# Mutational analysis of a minibinder against a RidA family protein

The target was a RidA family protein from Oscillospiraceae.

Target sequence: MKELVVSKNVFVTDDFSQAMKVGDLLYLSGITARNEKGEILEKDFEAQTVRIFKNIESILKEAGAVLDDVIKFTVYLKDINNLGKFRELRNQFFSAPRPPSTAVEVTGLVPGAIVEVEVIVDCGKR

Starting binder sequence: MSEEEFEALLEKAKAEARPRLEPGDSVTVVFDVEDESGDYLRAIYAVFGDDDSDDLLAVVVVRPLDPAEVEAYKAQ

Predicted structure:
Amino acid sequence: MKELVVSKNVFVTDDFSQAMKVGDLLYLSGITARNEKGEILEKDFEAQTVRIFKNIESILKEAGAVLDDVIKFTVYLKDINNLGKFRELRNQFFSAPRPPSTAVEVTGLVPGAIVEVEVIVDCGKR
Amino acid sequence: MSEEEFEALLEKAKAEARPRLEPGDSVTVVFDVEDESGDYLRAIYAVFGDDDSDDLLAVVVVRPLDPAEVEAYKAQ
């Protein structure tokens, strides 16, 4: 049985779901630094990354999960030279051991976004 | 963490970030704390300039410390 998970603190649209739970696994949409109004106010990489983790945490909370329940990262970067900074920031939010991660450089993201993160979460112990 | 504790850390984060802040950039400030309830937490502030004023803004996430981080915190 699949189940939608929605946080009112994160941008809501009819075009896609924020997250879907199938069994114990939670699949999130790619998350950018959009606030609940769909605006990206943070202008640089660090601030957008912290907003993204705040958005992810808000969604996970609605599923009774926490950031350390993330089991896979996929990271989309406008500039691959930010990968080191991304890892430094992520390591402040997520305890060791960190989950598997893929990072790629892309030519485009939604207007204003310079980073986007997609995660899979294991809610089983929650 | 209480609202008072949160606001105090926010002001510390802004003060720490201000001399390091470059136009168009942000500064990340991290605090490990034991809050008034006895919880061990990491508060992560990304501090940046407001387009509409001379004030600083921040986005923040708070998470619990893991056991190794708690041990390091207690050892200081």

All structures and effects described here were computed by predicting and comparing interfaces, and none was measured.

## T28V

Binder Thr28, on the first strand, formed a hydrogen bond with target Glu46. Its replacement by valine gave a large predicted gain over the starting design. Val28 rested against target Glu46 and Leu89, suggesting that a methyl group suited this partly nonpolar patch better than a hydroxyl. The mutant became the template for subsequent mutations.

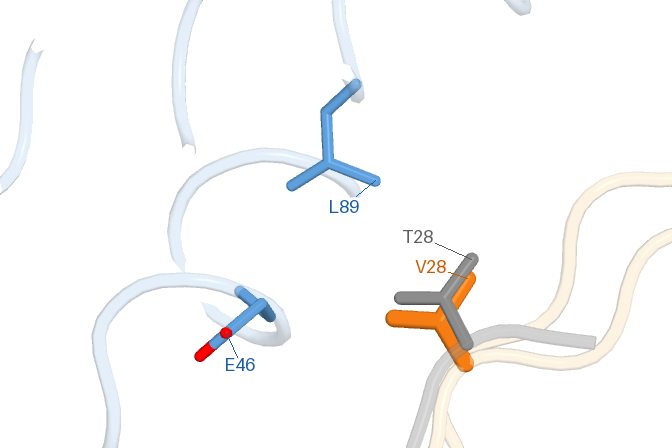
T28V with target Glu46 and Leu89, showing the old side chain in gray, the new one in orange and target residues in blue. Dashes in these pictures mark polar contacts in a single prediction; the discussion ignores those that don't recur across predictions.

## R42P + R63L

Binder Arg42, on the second strand, hydrogen-bonded to target Gln92, while Arg63, on the third, bonded to the backbone of Gln92 and Phe93 and lay against Phe93. The double mutant ranked far lower than the template and could not be placed reliably on the target. Both mutations removed hydrogen-bond donors, and proline may also have distorted the strand.

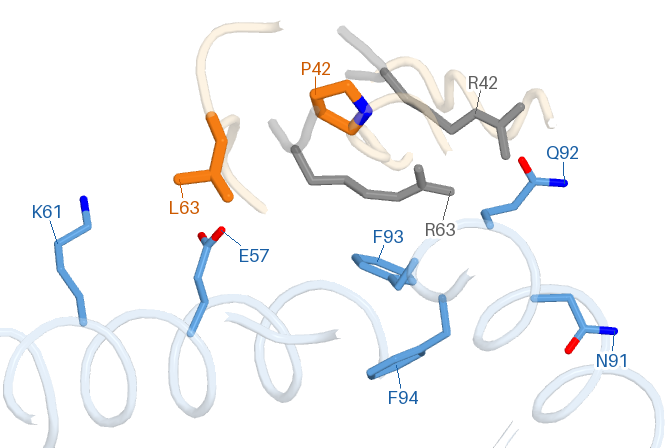
R42P + R63L overlaid on the template pose, near target Asn91, Gln92 and Phe93.

## D25K + V60A

Binder loop residue Asp25 sat near the like charge of target Asp44, and third-strand Val60 only grazed target Val50 and Lys54. The pair of mutations was computed to be favorable and entered the template. Lys25 made marginal contact with Asp44, and Ala60 remained peripheral. Relief of charge repulsion was a plausible cause, although neither mutation was tested alone.

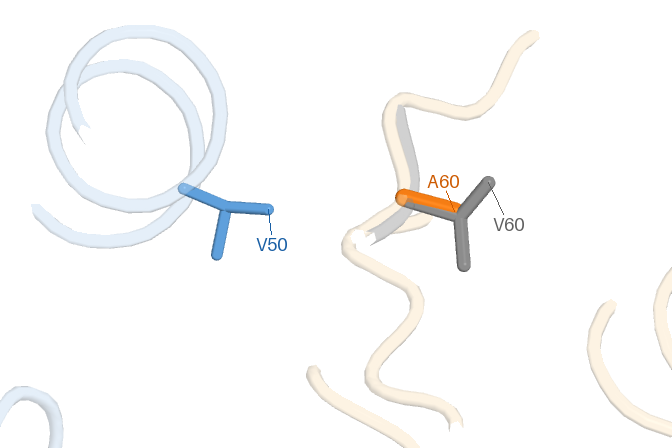
V60A beside target Val50.

## S26W

Binder Ser26, in a loop, hydrogen-bonded to target Asp44 through both backbone and side chain. Tryptophan here was predicted to be strongly deleterious. No dependable binding mode emerged, probably because the indole lacked serine's hydroxyl and was too bulky for so close an approach.

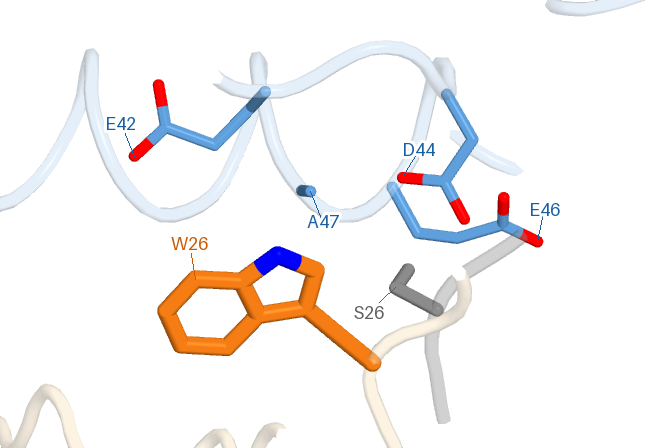
S26W among target Glu42, Asp44, Glu46 and Ala47.

## G49E + V59T

On the binder's second strand, Gly49 had no consistent target contact, whereas third-strand Val59 lay against target Val50, Arg51 and Lys54. The combination was predicted to be neutral, and the template was kept. Glu49 likewise found no regular partner. Thr59 preserved valine's contacts, as its similar shape would suggest, and added a hydrogen bond to target Glu42 without evident net benefit.

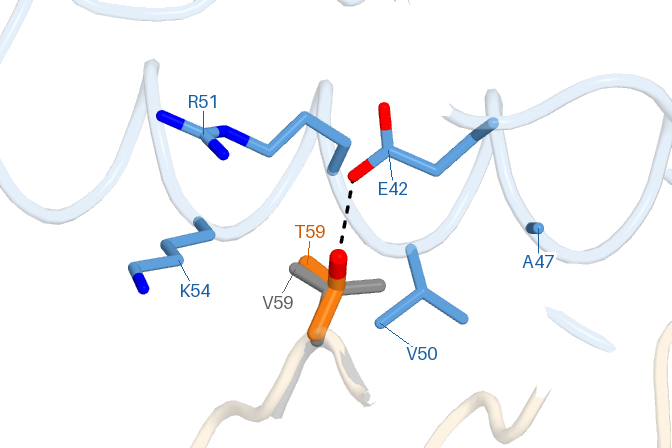
V59T with target Glu42, Val50, Arg51 and Lys54.

## A46I + D51L

Binder Ala46, on the second strand, nestled against target Ala47 and Val50, and loop residue Asp51 lightly contacted target Lys43. Mutating both produced a large predicted loss, leaving the binder's position uncertain. Isoleucine may have crowded the target helix, though removing a negative charge near Lys43 could also have contributed.

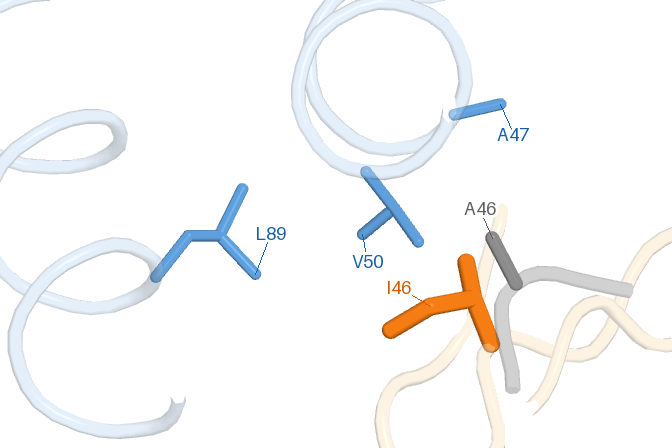
A46I facing target Ala47, Val50 and Leu89.

## I44V + F48H

Two second-strand binder residues were mutated: Ile44, which contacted target Gln92 and Phe93, and Phe48, which contacted target Glu42 and Ala47. The result was computed to be highly unfavorable. Val44 reached only Phe93, and His48 scarcely met Glu42 and Ala47. Reduced nonpolar coverage at either site could have accounted for the decline.

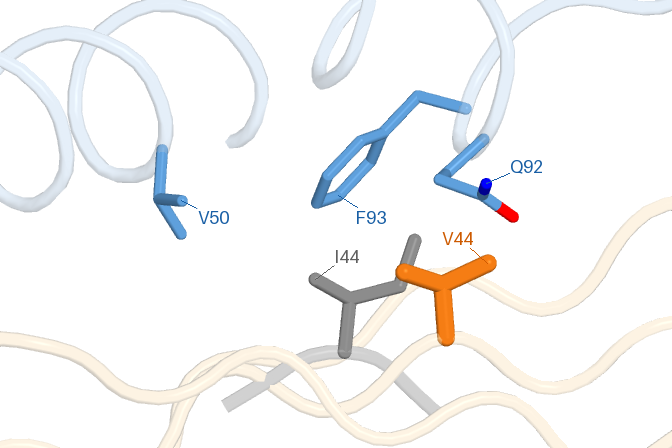
I44V near target Val50, Gln92 and Phe93.

## F48Y + V59E

In the template, Phe48 leaned on target Glu42 and Ala47, and Val59 on target Val50, Arg51 and Lys54. With tyrosine and glutamate in their places, the mutant ranked much lower. Tyr48 kept the same neighbors, while Glu59 formed salt bridges with Arg51 and Lys54 but lost Val50 and pressed against the negatively charged Glu42. That repulsion, or the cost of accommodating the tyrosine hydroxyl, may have outweighed the new ion pairs.

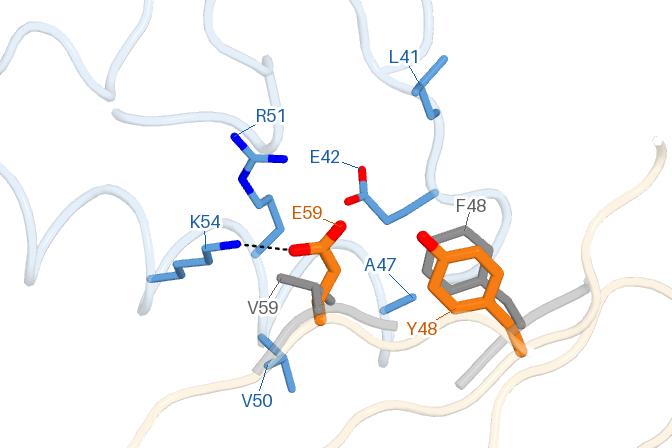
F48Y + V59E with target Glu42, Ala47, Arg51 and Lys54.

## R42W

Binder Arg42 donated a hydrogen bond to target Gln92. Exchanging it for tryptophan was enough to cause a large predicted loss, and the complex could not be modelled with confidence. The site appeared to need a flexible polar side chain, for which a rigid ring system was a poor substitute.

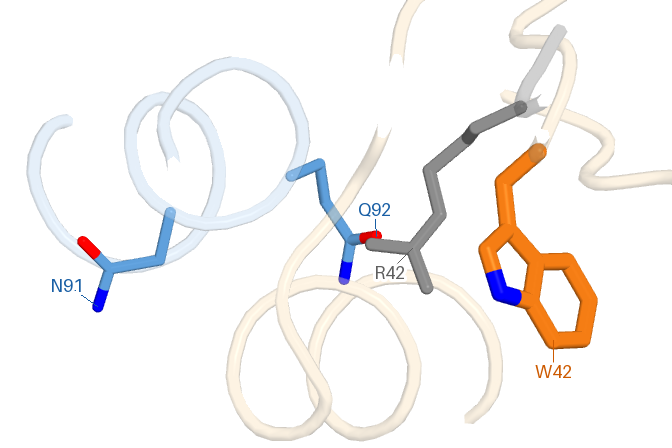
R42W superimposed on the template pose, beside target Asn91 and Gln92.

## R42F + A46F

Phenylalanine replaced both binder Arg42, the partner of target Gln92, and binder Ala46, which abutted target Ala47 and Val50. This mutant was predicted to be severely deleterious and had no well-defined placement. A lost hydrogen bond at position 42 and crowding at position 46 were both consistent with earlier mutants, but could not be separated.

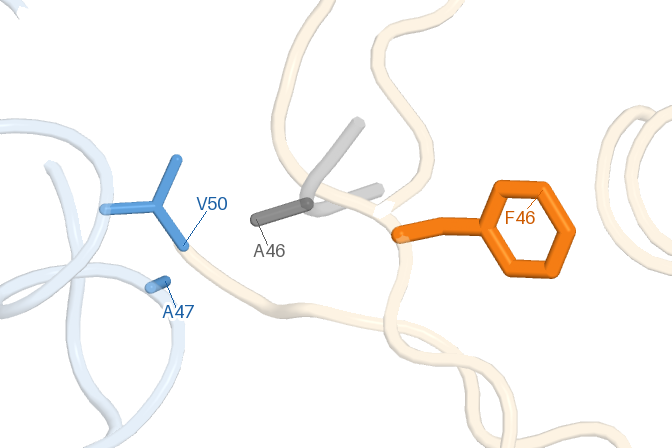
A46F opposite target Ala47 and Val50.

## S26A + F48Y

Binder Ser26 made hydrogen bonds to target Asp44, and Phe48 lay over target Glu42 and Ala47. The double mutant ranked far below the template. Ala26 touched Ala47 but no longer bonded to Asp44, whereas Tyr48 retained phenylalanine's contacts. The missing bonds offered the most visible explanation, yet F48Y had now appeared in two unfavorable pairs and could not be assumed harmless.

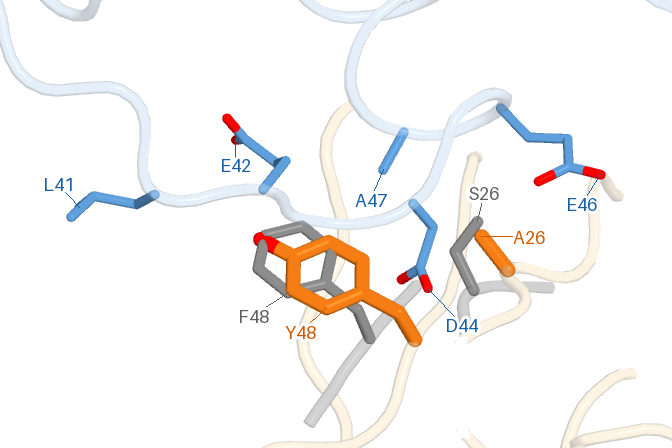
S26A + F48Y with target Glu42, Asp44 and Ala47.

## V61K

Binder Val61, on the third strand, sat against target Lys54 and Phe93. Lysine at this position was computed to be very unfavorable, and no reliable complex was obtained. A positive charge was probably ill suited to a site bordered by an aromatic ring and another lysine.

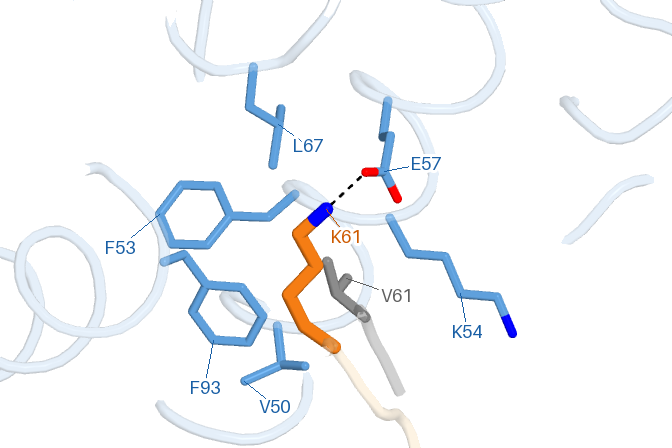
V61K among target Val50, Phe53, Lys54, Glu57 and Phe93.

## V59D + D66S

Binder Val59 made nonpolar contacts with target Val50, Arg51 and Lys54, and loop residue Asp66 touched and hydrogen-bonded to target Ser95. Together the mutations were predicted to be beneficial, and both were carried forward. Asp59 formed salt bridges with Arg51 and Lys54 despite lying near target Glu42, while Ser66 hardly reached Ser95. Elsewhere, binder Ser26 gained contact with target Ala47, binder Ala46 lost it, and binder Val28 lost contact with target Glu46.

The salt bridges may have driven the gain. Glu59 had formed them too, however, so the difference presumably lay in aspartate's shorter reach or in the accompanying mutations.

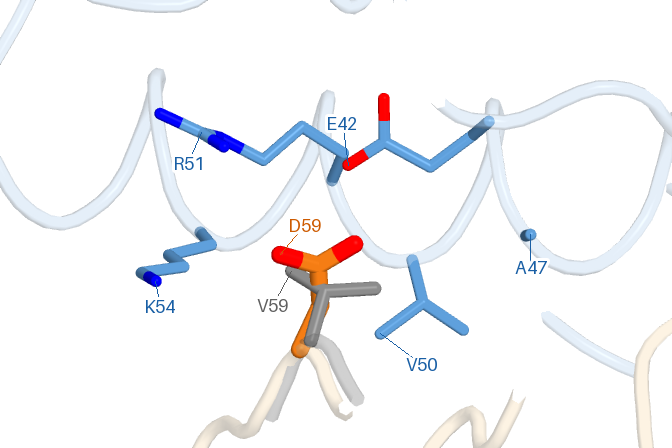
V59D with target Glu42, Arg51 and Lys54.

## G24T + I44L

Binder loop residue Gly24 skirted target Lys43 and Asp44, and Ile44 rested on target Gln92 and Phe93. A large predicted loss followed their mutation, with no trustworthy pose from which to read contacts. The loop may have required glycine's backbone freedom, or position 44 may have depended on isoleucine's particular shape, which neither leucine nor valine reproduces.

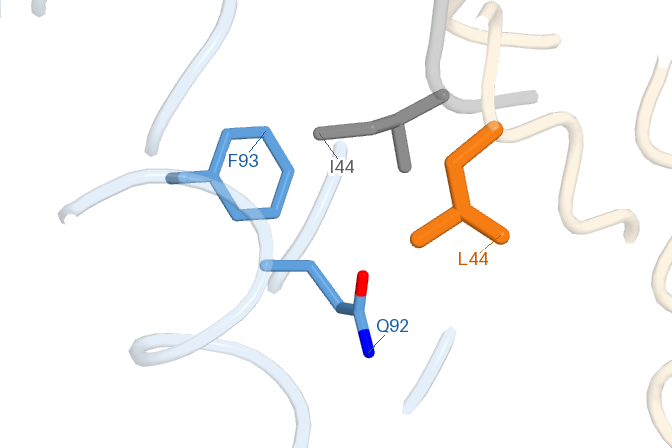
I44L laid onto the template pose, beside target Gln92 and Phe93.

## V30Q + V62A

Binder Val30, on the first strand, contacted target Gln92, while third-strand Val62 only brushed target Glu57. The mutant ranked lower and was not retained. Gln30 kept its contact with Gln92 and added a hydrogen bond, Ala62 stayed marginal, and binder Ala46 regained target Ala47. These contacts did not explain the loss, which might have reflected the removal of two strand-favoring valines.

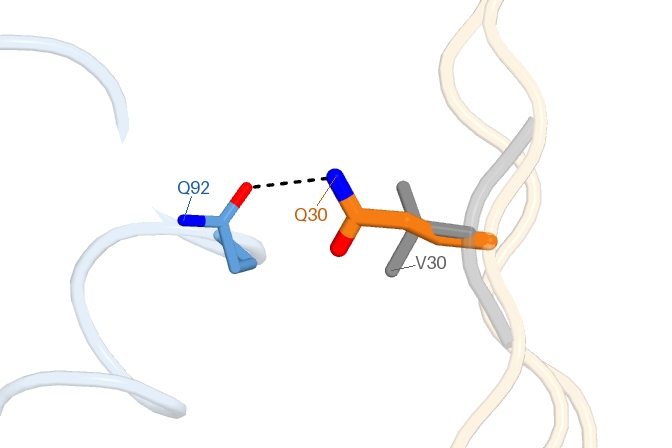
V30Q next to target Gln92.

## S26A + D59V

Binder Ser26 hydrogen-bonded to target Asp44 and the backbone of Ala47, and Asp59 paired with target Arg51 and Lys54. Introducing alanine and restoring valine was computed to be strongly unfavorable. Ala26 kept only its backbone bond to Asp44, and Val59 contacted target Ala47, Val50 and Arg51. Binder Val28, Arg42 and Ala46 picked up contacts with target Glu46, the Gln92 backbone and Ala47, respectively. These apparently could not offset losing the serine hydroxyl and the salt bridges together.

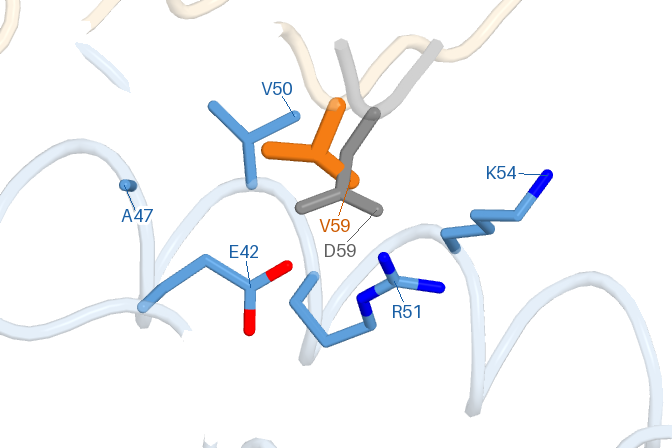
D59V with target Ala47, Val50, Arg51 and Lys54.

## Final design and interface preferences

The best design carried D25K + T28V + V59D + V60A + D66S and ranked far higher than the start, with a confidently predicted interface.

Final binder sequence: MSEEEFEALLEKAKAEARPRLEPGKSVVVVFDVEDESGDYLRAIYAVFGDDDSDDLLADAVVRPLSPAEVEAYKAQ

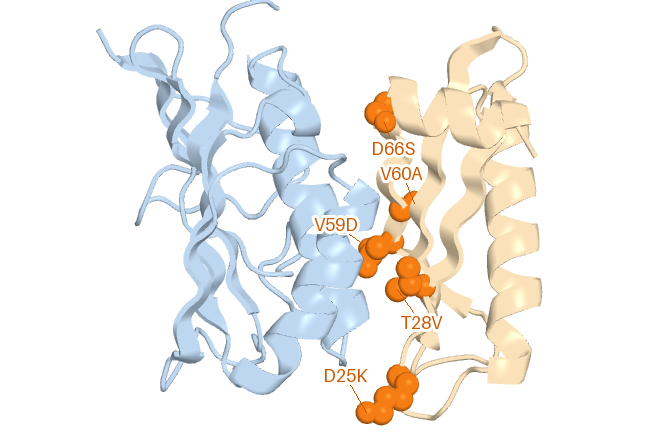
The final complex, with the target in pale blue, the binder in pale orange and side chains differing from the start as orange spheres.

The predictions favored a nonpolar sheet face fitted closely to the target's helices: binder Val28 on target Leu89, Val30 on Gln92, Ile44 on Gln92 and Phe93, a small Ala46 on Val50, and Val61 on Lys54 and Phe93. Binder Phe48 extended this face to target loop residue Glu42. Valine in place of threonine at position 28 was the only gain traced to a single mutation.

Around that face, the favored polar residues matched specific partners. Binder Ser26 offered a small hydroxyl side chain to target Asp44 and Ala47, and Arg42 and Arg63 supplied hydrogen bonds at target Gln92 and Phe93. Binder Asp59 paired with target Arg51 and Lys54, and Asp51 with target Lys43.

The predictions disfavored tryptophan at binder positions 26 and 42 and lysine at 61. With less certainty, because the mutations came in pairs, they also argued against a negative charge at 25, alanine at 26, bulk at 46, and replacement of Ile44, Phe48 or Arg63. An added hydrogen bond or salt bridge did not by itself ensure a predicted gain.